# Reading a nanobody interface, swap by swap

The target is a UPAR/Ly6 domain-containing protein from Vespertilionidae: ALRCFKCDLLNATGVCEHGEGSCQAMGSQECFLRKVYEDDRFQYGYQGCRDLCISMFILKPNTLVTIECCHDVSFCNRL

The starting binder is a 116-residue nanobody: EVKLVESGGGLVQPGGSLRLSCAASGSIFIPRIMGWYRQTPGKQRDLVADISRSGNTAYGDSVKGRFTISRDNTKNTVYLQMNSLKPEDTAVYYCYGVLSNGREYWGQGTQVTVSS

Backbone model:
């Protein structure tokens, strides 16, 4: 079964401040990583298991949000 | 290079207890996740339990309430206390660890046999 990193708040240095653990990707879930950048600098992120995960990015004037989905190996949602 | 060394397996009667230990050596990094999987012949490895650096745990459904995982970060060691053992707990138990970069390390496995 696919296991993923879980983290409710990854800080700017890549350390999990809240909710560190693992989750099992159930059914169609994939490993999920969301990263938020301000002025091209990583600010914070989130890791977990997610249904209907689609890799994409959202670009605003000073903000980039990236969403990365993977299911190739366990813990693939790494920074 | 991280090396994982398991100990504590063996033969025990139904209803008995065992304590498994697994020490990680050869790395200055404390694994983000440490834990145990088990495997019976002809089946995939199943999660028994894992635990994060901060102590957050996850358990497989068949062992909840009977097994307790813990870790000592100063010794880079994970423990599995197995109580109320049943014949279906018979398996090879593998220690594993995962670094923050996603790299996984596995022990050699230790046999646990629950039989009269």
């Amino acid at each position: 079964a696919l296991r993923c990193f879980k983290c409710d708040l990854l800080n700017a240095t890549g350390v999990c401040e809240h909710g560190e653990g693992s989750c099992q990707a159930m059914g169609s879930q994939e490993c999920f990583l969301r990263k938020v950048y301000e002025d091209d600098r990583f600010q914070y992120g989130y890791q977990g298991c997610r249904d209907l995960c689609i890799s994409m990015f959202i670009l605003k004037p000073n903000t980039l949000v990236t969403i990365e989905c993977c299911h190739d190996v366990s813990f693939c949602n790494r920074l | 290079e991280v090396k994982l060394v398991e100990s504590g397996g063996g033969l025990v009667q139904p209803g008995g207890s065992l304590r498994l230990s697994c020490a990680a050596s050869g790395s200055i990094f404390i694994p983000r996740i440490m834990g145990w999987y088990r495997q019976t012949p002809g089946k995939q490895r199943d999660l028994v339990a894992d635990i994060s650096r901060s102590g957050n745990t996850a358990y497989g459904d068949s062992v909840k309430g009977r097994f307790t995982i813990s870790r000592d970060n100063t010794k880079n060691t994970v423990y599995l206390q197995m109580n109320s053992l049943k014949p279906e707990d018979t398996a090879v138990y593998y220690c594993y660890g995962v670094l923050s970069n996603g790299r996984e390390y596995w022990g050699q496995g230790t046999q646990v046999t629950v039989s009269s």

The site spans target strands carrying R3, F5, K6, G21, S22 and Q47, and loops carrying G14, E20, S74, F75 and R78. Numbering runs sequentially along each chain, not by an antibody scheme. Nothing here is measured: structures and outcomes alike are computational predictions. Each round is compared with the parent sequence, the best design so far.

## Round 1: P31F+E104Q

Binder P31 in CDR1 has no steady contact, while E104 in CDR3 rests against target F75. Is binding gained or reduced with P31F+E104Q?

Prediction: Gained, and both swaps carry forward. F31 makes no lasting contact, but Q104 hydrogen-bonds to the backbone of target S74. Shedding a charge beside an aromatic ring may help, though neither swap is tested alone.

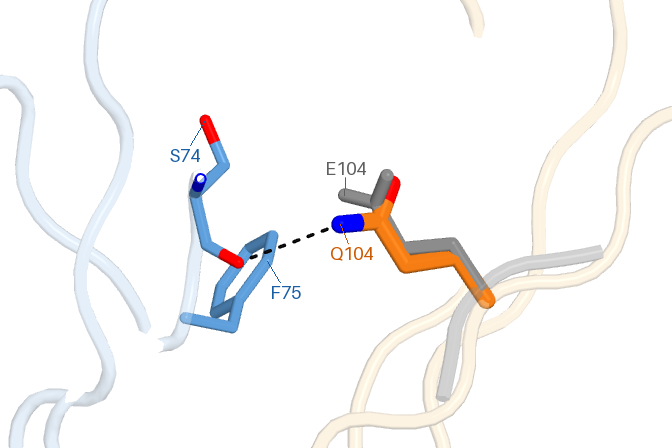
E104Q near target S74 and F75, with the old side chain gray, the new one orange and target residues blue. Each close-up shows one of several predicted models, with close polar atoms joined by dashes; the text follows the consensus of the predictions, so the two can differ.

## Round 2: R32W+L99I

In CDR1, binder R32 lies against target F5, forms a salt bridge with target E20, and hydrogen-bonds to target Q47 and the K6 backbone. Binder L99 in CDR3 grazes target F5. Is R32W+L99I likely to harm binding?

Prediction: Yes, likely very harmful. No reliable bound arrangement emerges. Tryptophan probably cannot replace arginine's polar network, although L99I may contribute.

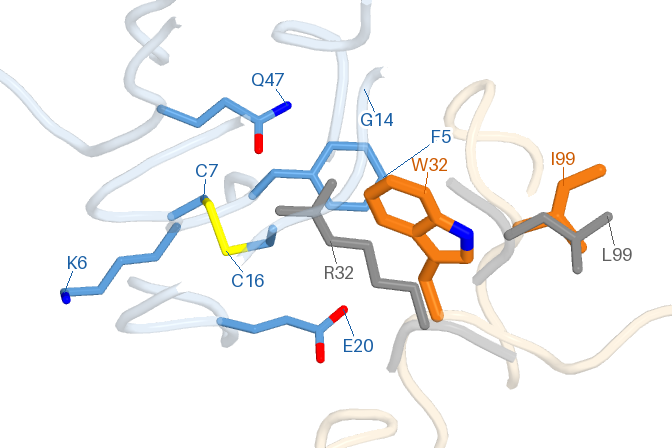
R32W+L99I with target F5, K6, E20 and Q47.

## Round 3: S52R

Binder S52 in CDR2 sits against target E20 and hydrogen-bonds to its backbone. Can we order S52R without worrying about losing binding?

Prediction: No, binding likely drops sharply. The nanobody cannot be placed with confidence. Despite the nearby negative charge, arginine probably needs more room than this position offers.

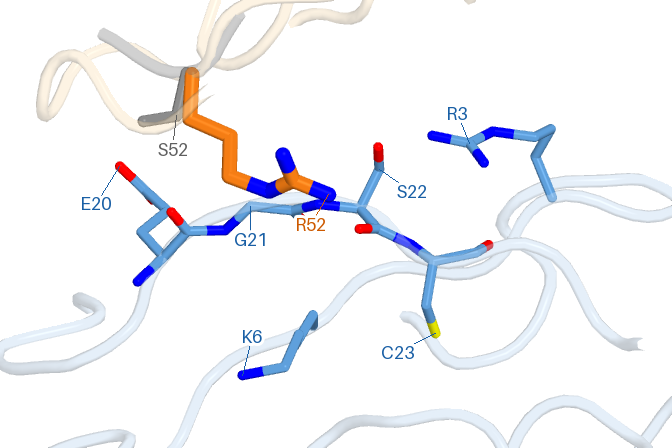
S52R laid onto the parent's pose, near target E20, G21 and S22.

## Round 4: R32Y+L99S+N101S

Binder R32 links target F5, K6, E20 and Q47, while CDR3's L99 and N101 brush target F5 and R78, respectively. Is R32Y+L99S+N101S affinity-enhancing, affinity-reducing or neutral?

Prediction: Strongly affinity-reducing, with no dependable pose. Losing arginine's charge and hydrogen bonds is a plausible cause, but the three swaps are not separated.

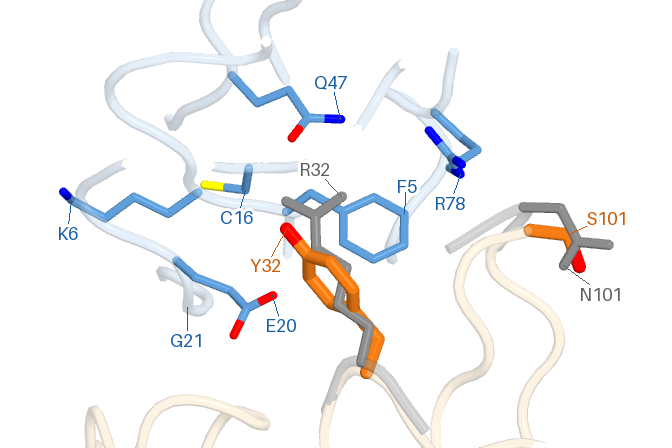
R32Y+N101S with target F5, E20, Q47 and R78.

## Round 5: S52A+N101S

Binder S52 bonds to the backbone of target E20, and binder N101 just reaches target R78. Does S52A+N101S gain or lose binding?

Prediction: Neither; it is about unchanged, and the parent sequence stays. A52 still touches target E20, and the S101 backbone hydrogen-bonds to target R78. The hydroxyl at 52 seems dispensable, unless the new bond offsets its loss.

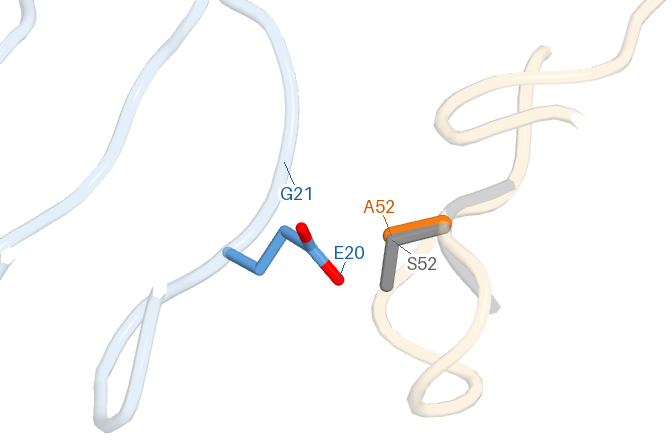
S52A beside target E20 and G21.

## Round 6: S52A+R53H+N101S

The same pair now comes with a swap at binder R53 in CDR2, which forms a salt bridge with target E20. Is S52A+R53H+N101S likely to be harmful?

Prediction: No, likely beneficial, and all three carry forward. A52 and S101 behave as in round 5. H53 only skims target E20, but binder S54 now nestles against that glutamate, bonding through backbone and side chain. R53H alone separates the two rounds, so it appears to help here, perhaps by letting the loop resettle.

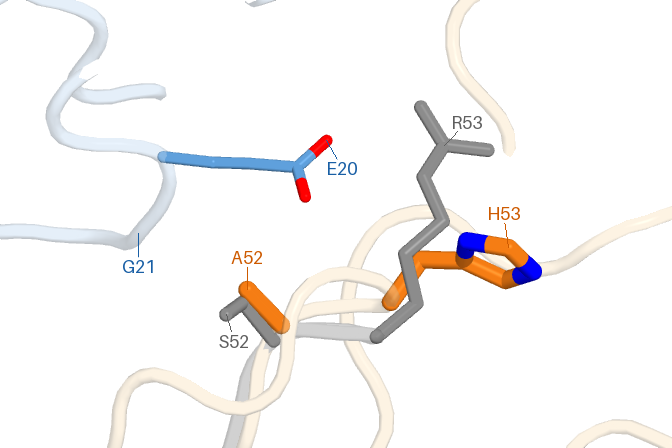
S52A+R53H beside target E20 and G21.

## Round 7: S100Y+G102Y

In CDR3, binder S100 and G102 lightly touch target F5 and R78, with G102 also near target S74 and F75. Can we order S100Y+G102Y without risking binding?

Prediction: No, binding likely falls steeply. Y100 hydrogen-bonds to target E20, and Y102 contacts target F5, R78 and L79. However, binder R32 loses its bond to target K6, and binder S54 loses packing and a bond with target E20. The bulky rings seem to disturb more valuable contacts than they add.

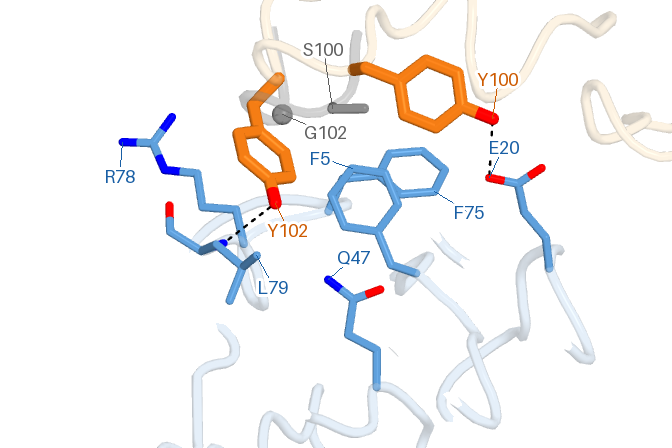
S100Y+G102Y with target F5, E20, R78 and L79.

## Round 8: R32F+L99M

Binder R32 combines polar bonds with packing against target F5, which binder L99 scarcely reaches. How should we classify R32F+L99M: affinity-enhancing, affinity-reducing or neutral?

Prediction: Strongly affinity-reducing, without a credible pose. Aromatic rings look like poor substitutes for R32, although each has come with a swap at 99.

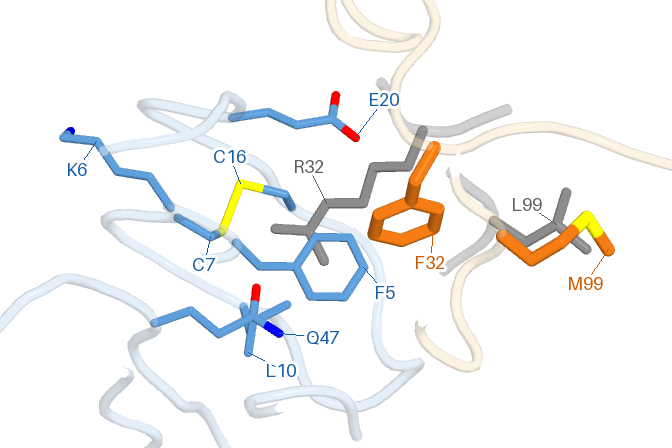
R32F+L99M with target F5, K6, E20 and Q47.

## Round 9: Y96N

Binder Y96, at the base of CDR3, makes no consistent target contact. Is binding gained or reduced with Y96N?

Prediction: Gained, and Y96N joins the parent sequence. N96 has no steady target partner either, so the contacts do not explain this result.

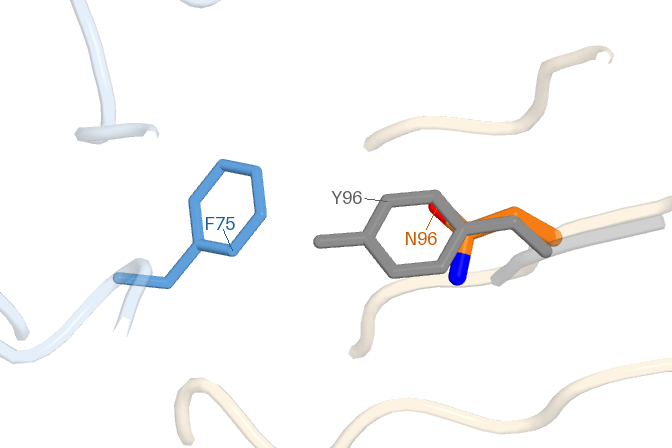
Y96N with target F75.

## Round 10: D50E+S54Y

In CDR2, binder D50 forms a salt bridge with target R3 and a hydrogen bond with target S22, while binder S54 holds target E20. Is D50E+S54Y likely to hurt binding?

Prediction: Yes, likely harmful. E50 contacts target G21 and S22 but gives up the salt bridge, and Y54 hardly touches target E20. Binder Y37 picks up target R3, while binder R32 loses its bond to target K6. The larger side chains may shift the fit.

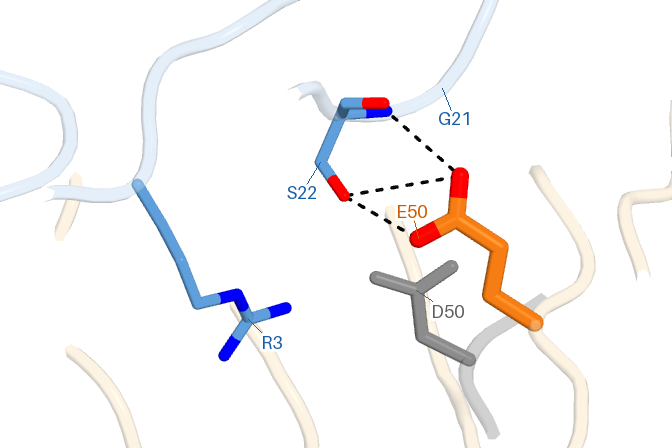
D50E with target R3, G21 and S22.

## Round 11: A52H+L99W

Binder A52 tucks against target E20, and binder L99 skims target F5. Can we order A52H+L99W and expect to keep binding?

Prediction: No, binding likely drops greatly, and the pose is uncertain. Crowding at 52 would agree with S52R, though the tryptophan may also interfere.

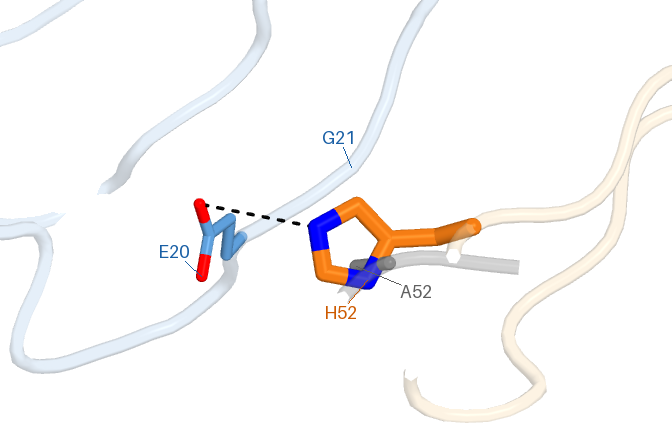
A52H beside target E20 and G21.

## Round 12: D50Q+S54N+S101E

Binder D50 engages target R3 and S22, binder S54 bonds to target E20, and binder S101 now only brushes target R78. Is D50Q+S54N+S101E affinity-enhancing, affinity-reducing or neutral?

Prediction: Strongly affinity-reducing, with no trustworthy complex. Glutamine removes the charge facing target R3, and asparagine may misplace the bonds to target E20. No single swap can be blamed.

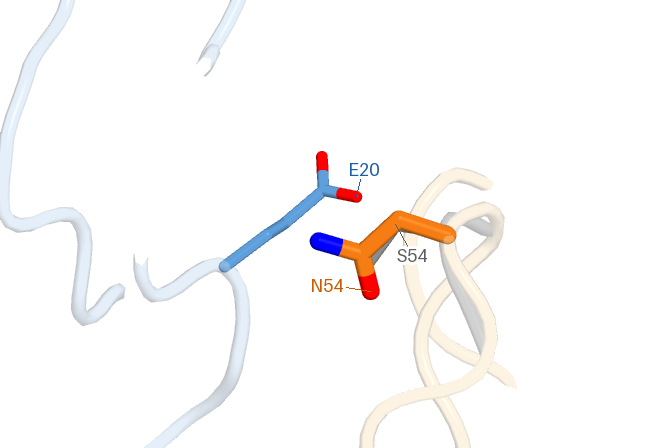
S54N laid onto the parent's pose, beside target E20.

## Round 13: V98I

Binder V98 in CDR3 sits against target F5 and F75. Does V98I, one carbon larger, gain or lose binding?

Prediction: Binding is reduced. I98 touches both rings, and binder I33 gains contact with target S22. The contacts give no clear cause; valine may already fill the space.

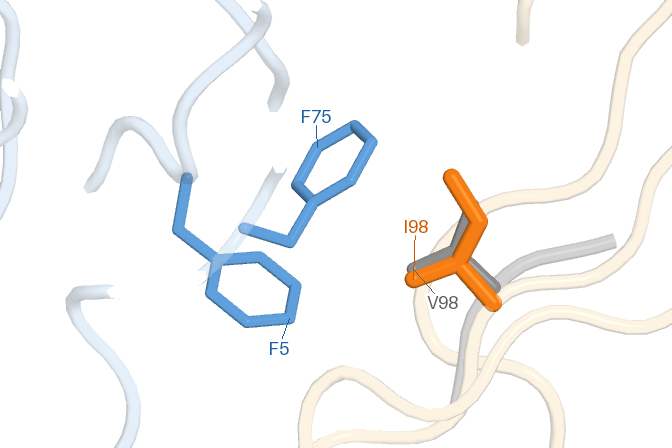
V98I against target F5 and F75.

## Round 14: I33L+D50F+S100E

Binder I33 in CDR1 covers target G21, binder D50 pairs with target R3 and S22, and binder S100 grazes target F5 and R78. Is I33L+D50F+S100E likely to harm binding?

Prediction: Yes, likely very harmful, leaving no convincing pose. A ring replacing the acid at 50 is a reasonable suspect, but the other swaps may matter.

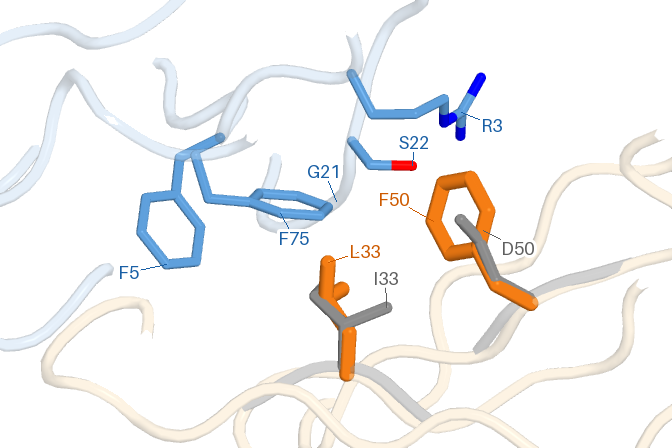
I33L+D50F laid onto the parent's pose, with target R3, G21 and S22.

## Round 15: A58V+S100N

Binder A58 in CDR2 has no steady contact, and binder S100 only brushes target F5 and R78. Can we order A58V+S100N without worrying about binding?

Prediction: Yes, binding should improve, and both carry forward. V58 just reaches target R3 and S22, while N100 hydrogen-bonds to the backbone of target G14. Either or both may help by extending the interface without disturbing it.

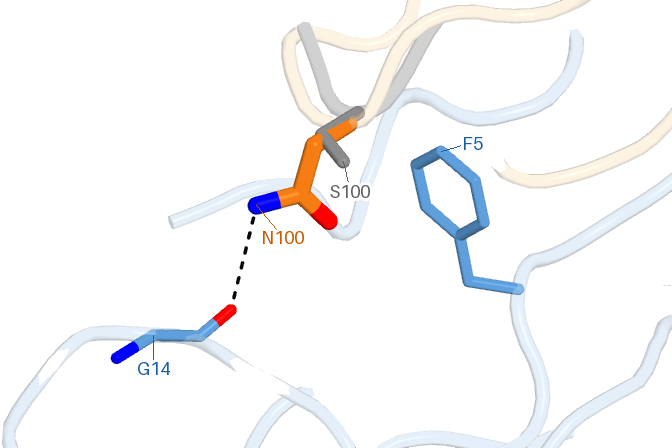
S100N with target F5 and G14.

## Round 16: R32I

Binder R32 still contacts target F5, K6, E20 and Q47. Would you classify R32I as affinity-enhancing, affinity-reducing or neutral?

Prediction: Affinity-reducing. I32 keeps the packing against target F5 and E20 but none of the polar bonds. Binder H53 gains a backbone bond to target E20, while binder N100 loses its bond to target G14. This lone swap suggests that packing cannot replace arginine's polar network.

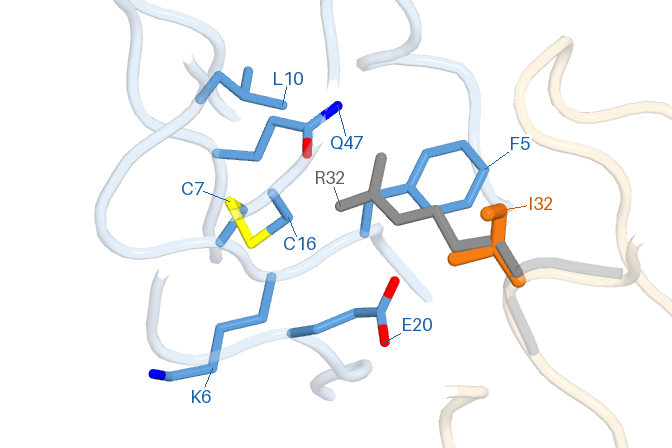
R32I with target F5, K6, E20 and Q47.

## What this target wants

The best design comes from round 15, carries P31F+S52A+R53H+A58V+Y96N+S100N+N101S+E104Q, and is predicted to be far better than the start, with a confidently modelled interface: EVKLVESGGGLVQPGGSLRLSCAASGSIFIFRIMGWYRQTPGKQRDLVADIAHSGNTVYGDSVKGRFTISRDNTKNTVYLQMNSLKPEDTAVYYCNGVLNSGRQYWGQGTQVTVSS

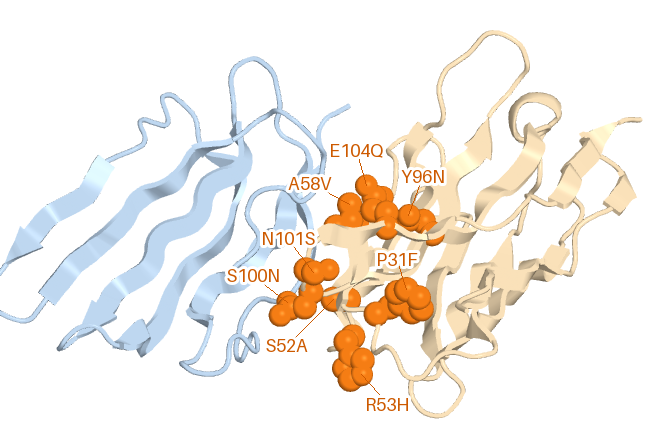
The final complex, with the target pale blue, the binder pale orange and changed side chains as orange spheres.

The predictions favor a binder that surrounds target E20: arginine at 32 for the salt bridge, a small residue at 52, and S54 and N56 for hydrogen bonds. Histidine is preferred to a second arginine at 53. They also favor aspartate at 50 facing target R3, and compact hydrophobic contacts from I33 to target F5 and G21 and from V98 to target F5 and F75. At the edge, the best design uses neutral amides, N100 toward target G14 and Q104 against target F75.

The predictions argue against replacing R32 or adding bulk at 52 or 98. On the weaker evidence of combined swaps, they also disfavor changing D50 or S54 and placing tyrosines at both 100 and 102. New contacts seem to pay only when the existing network survives.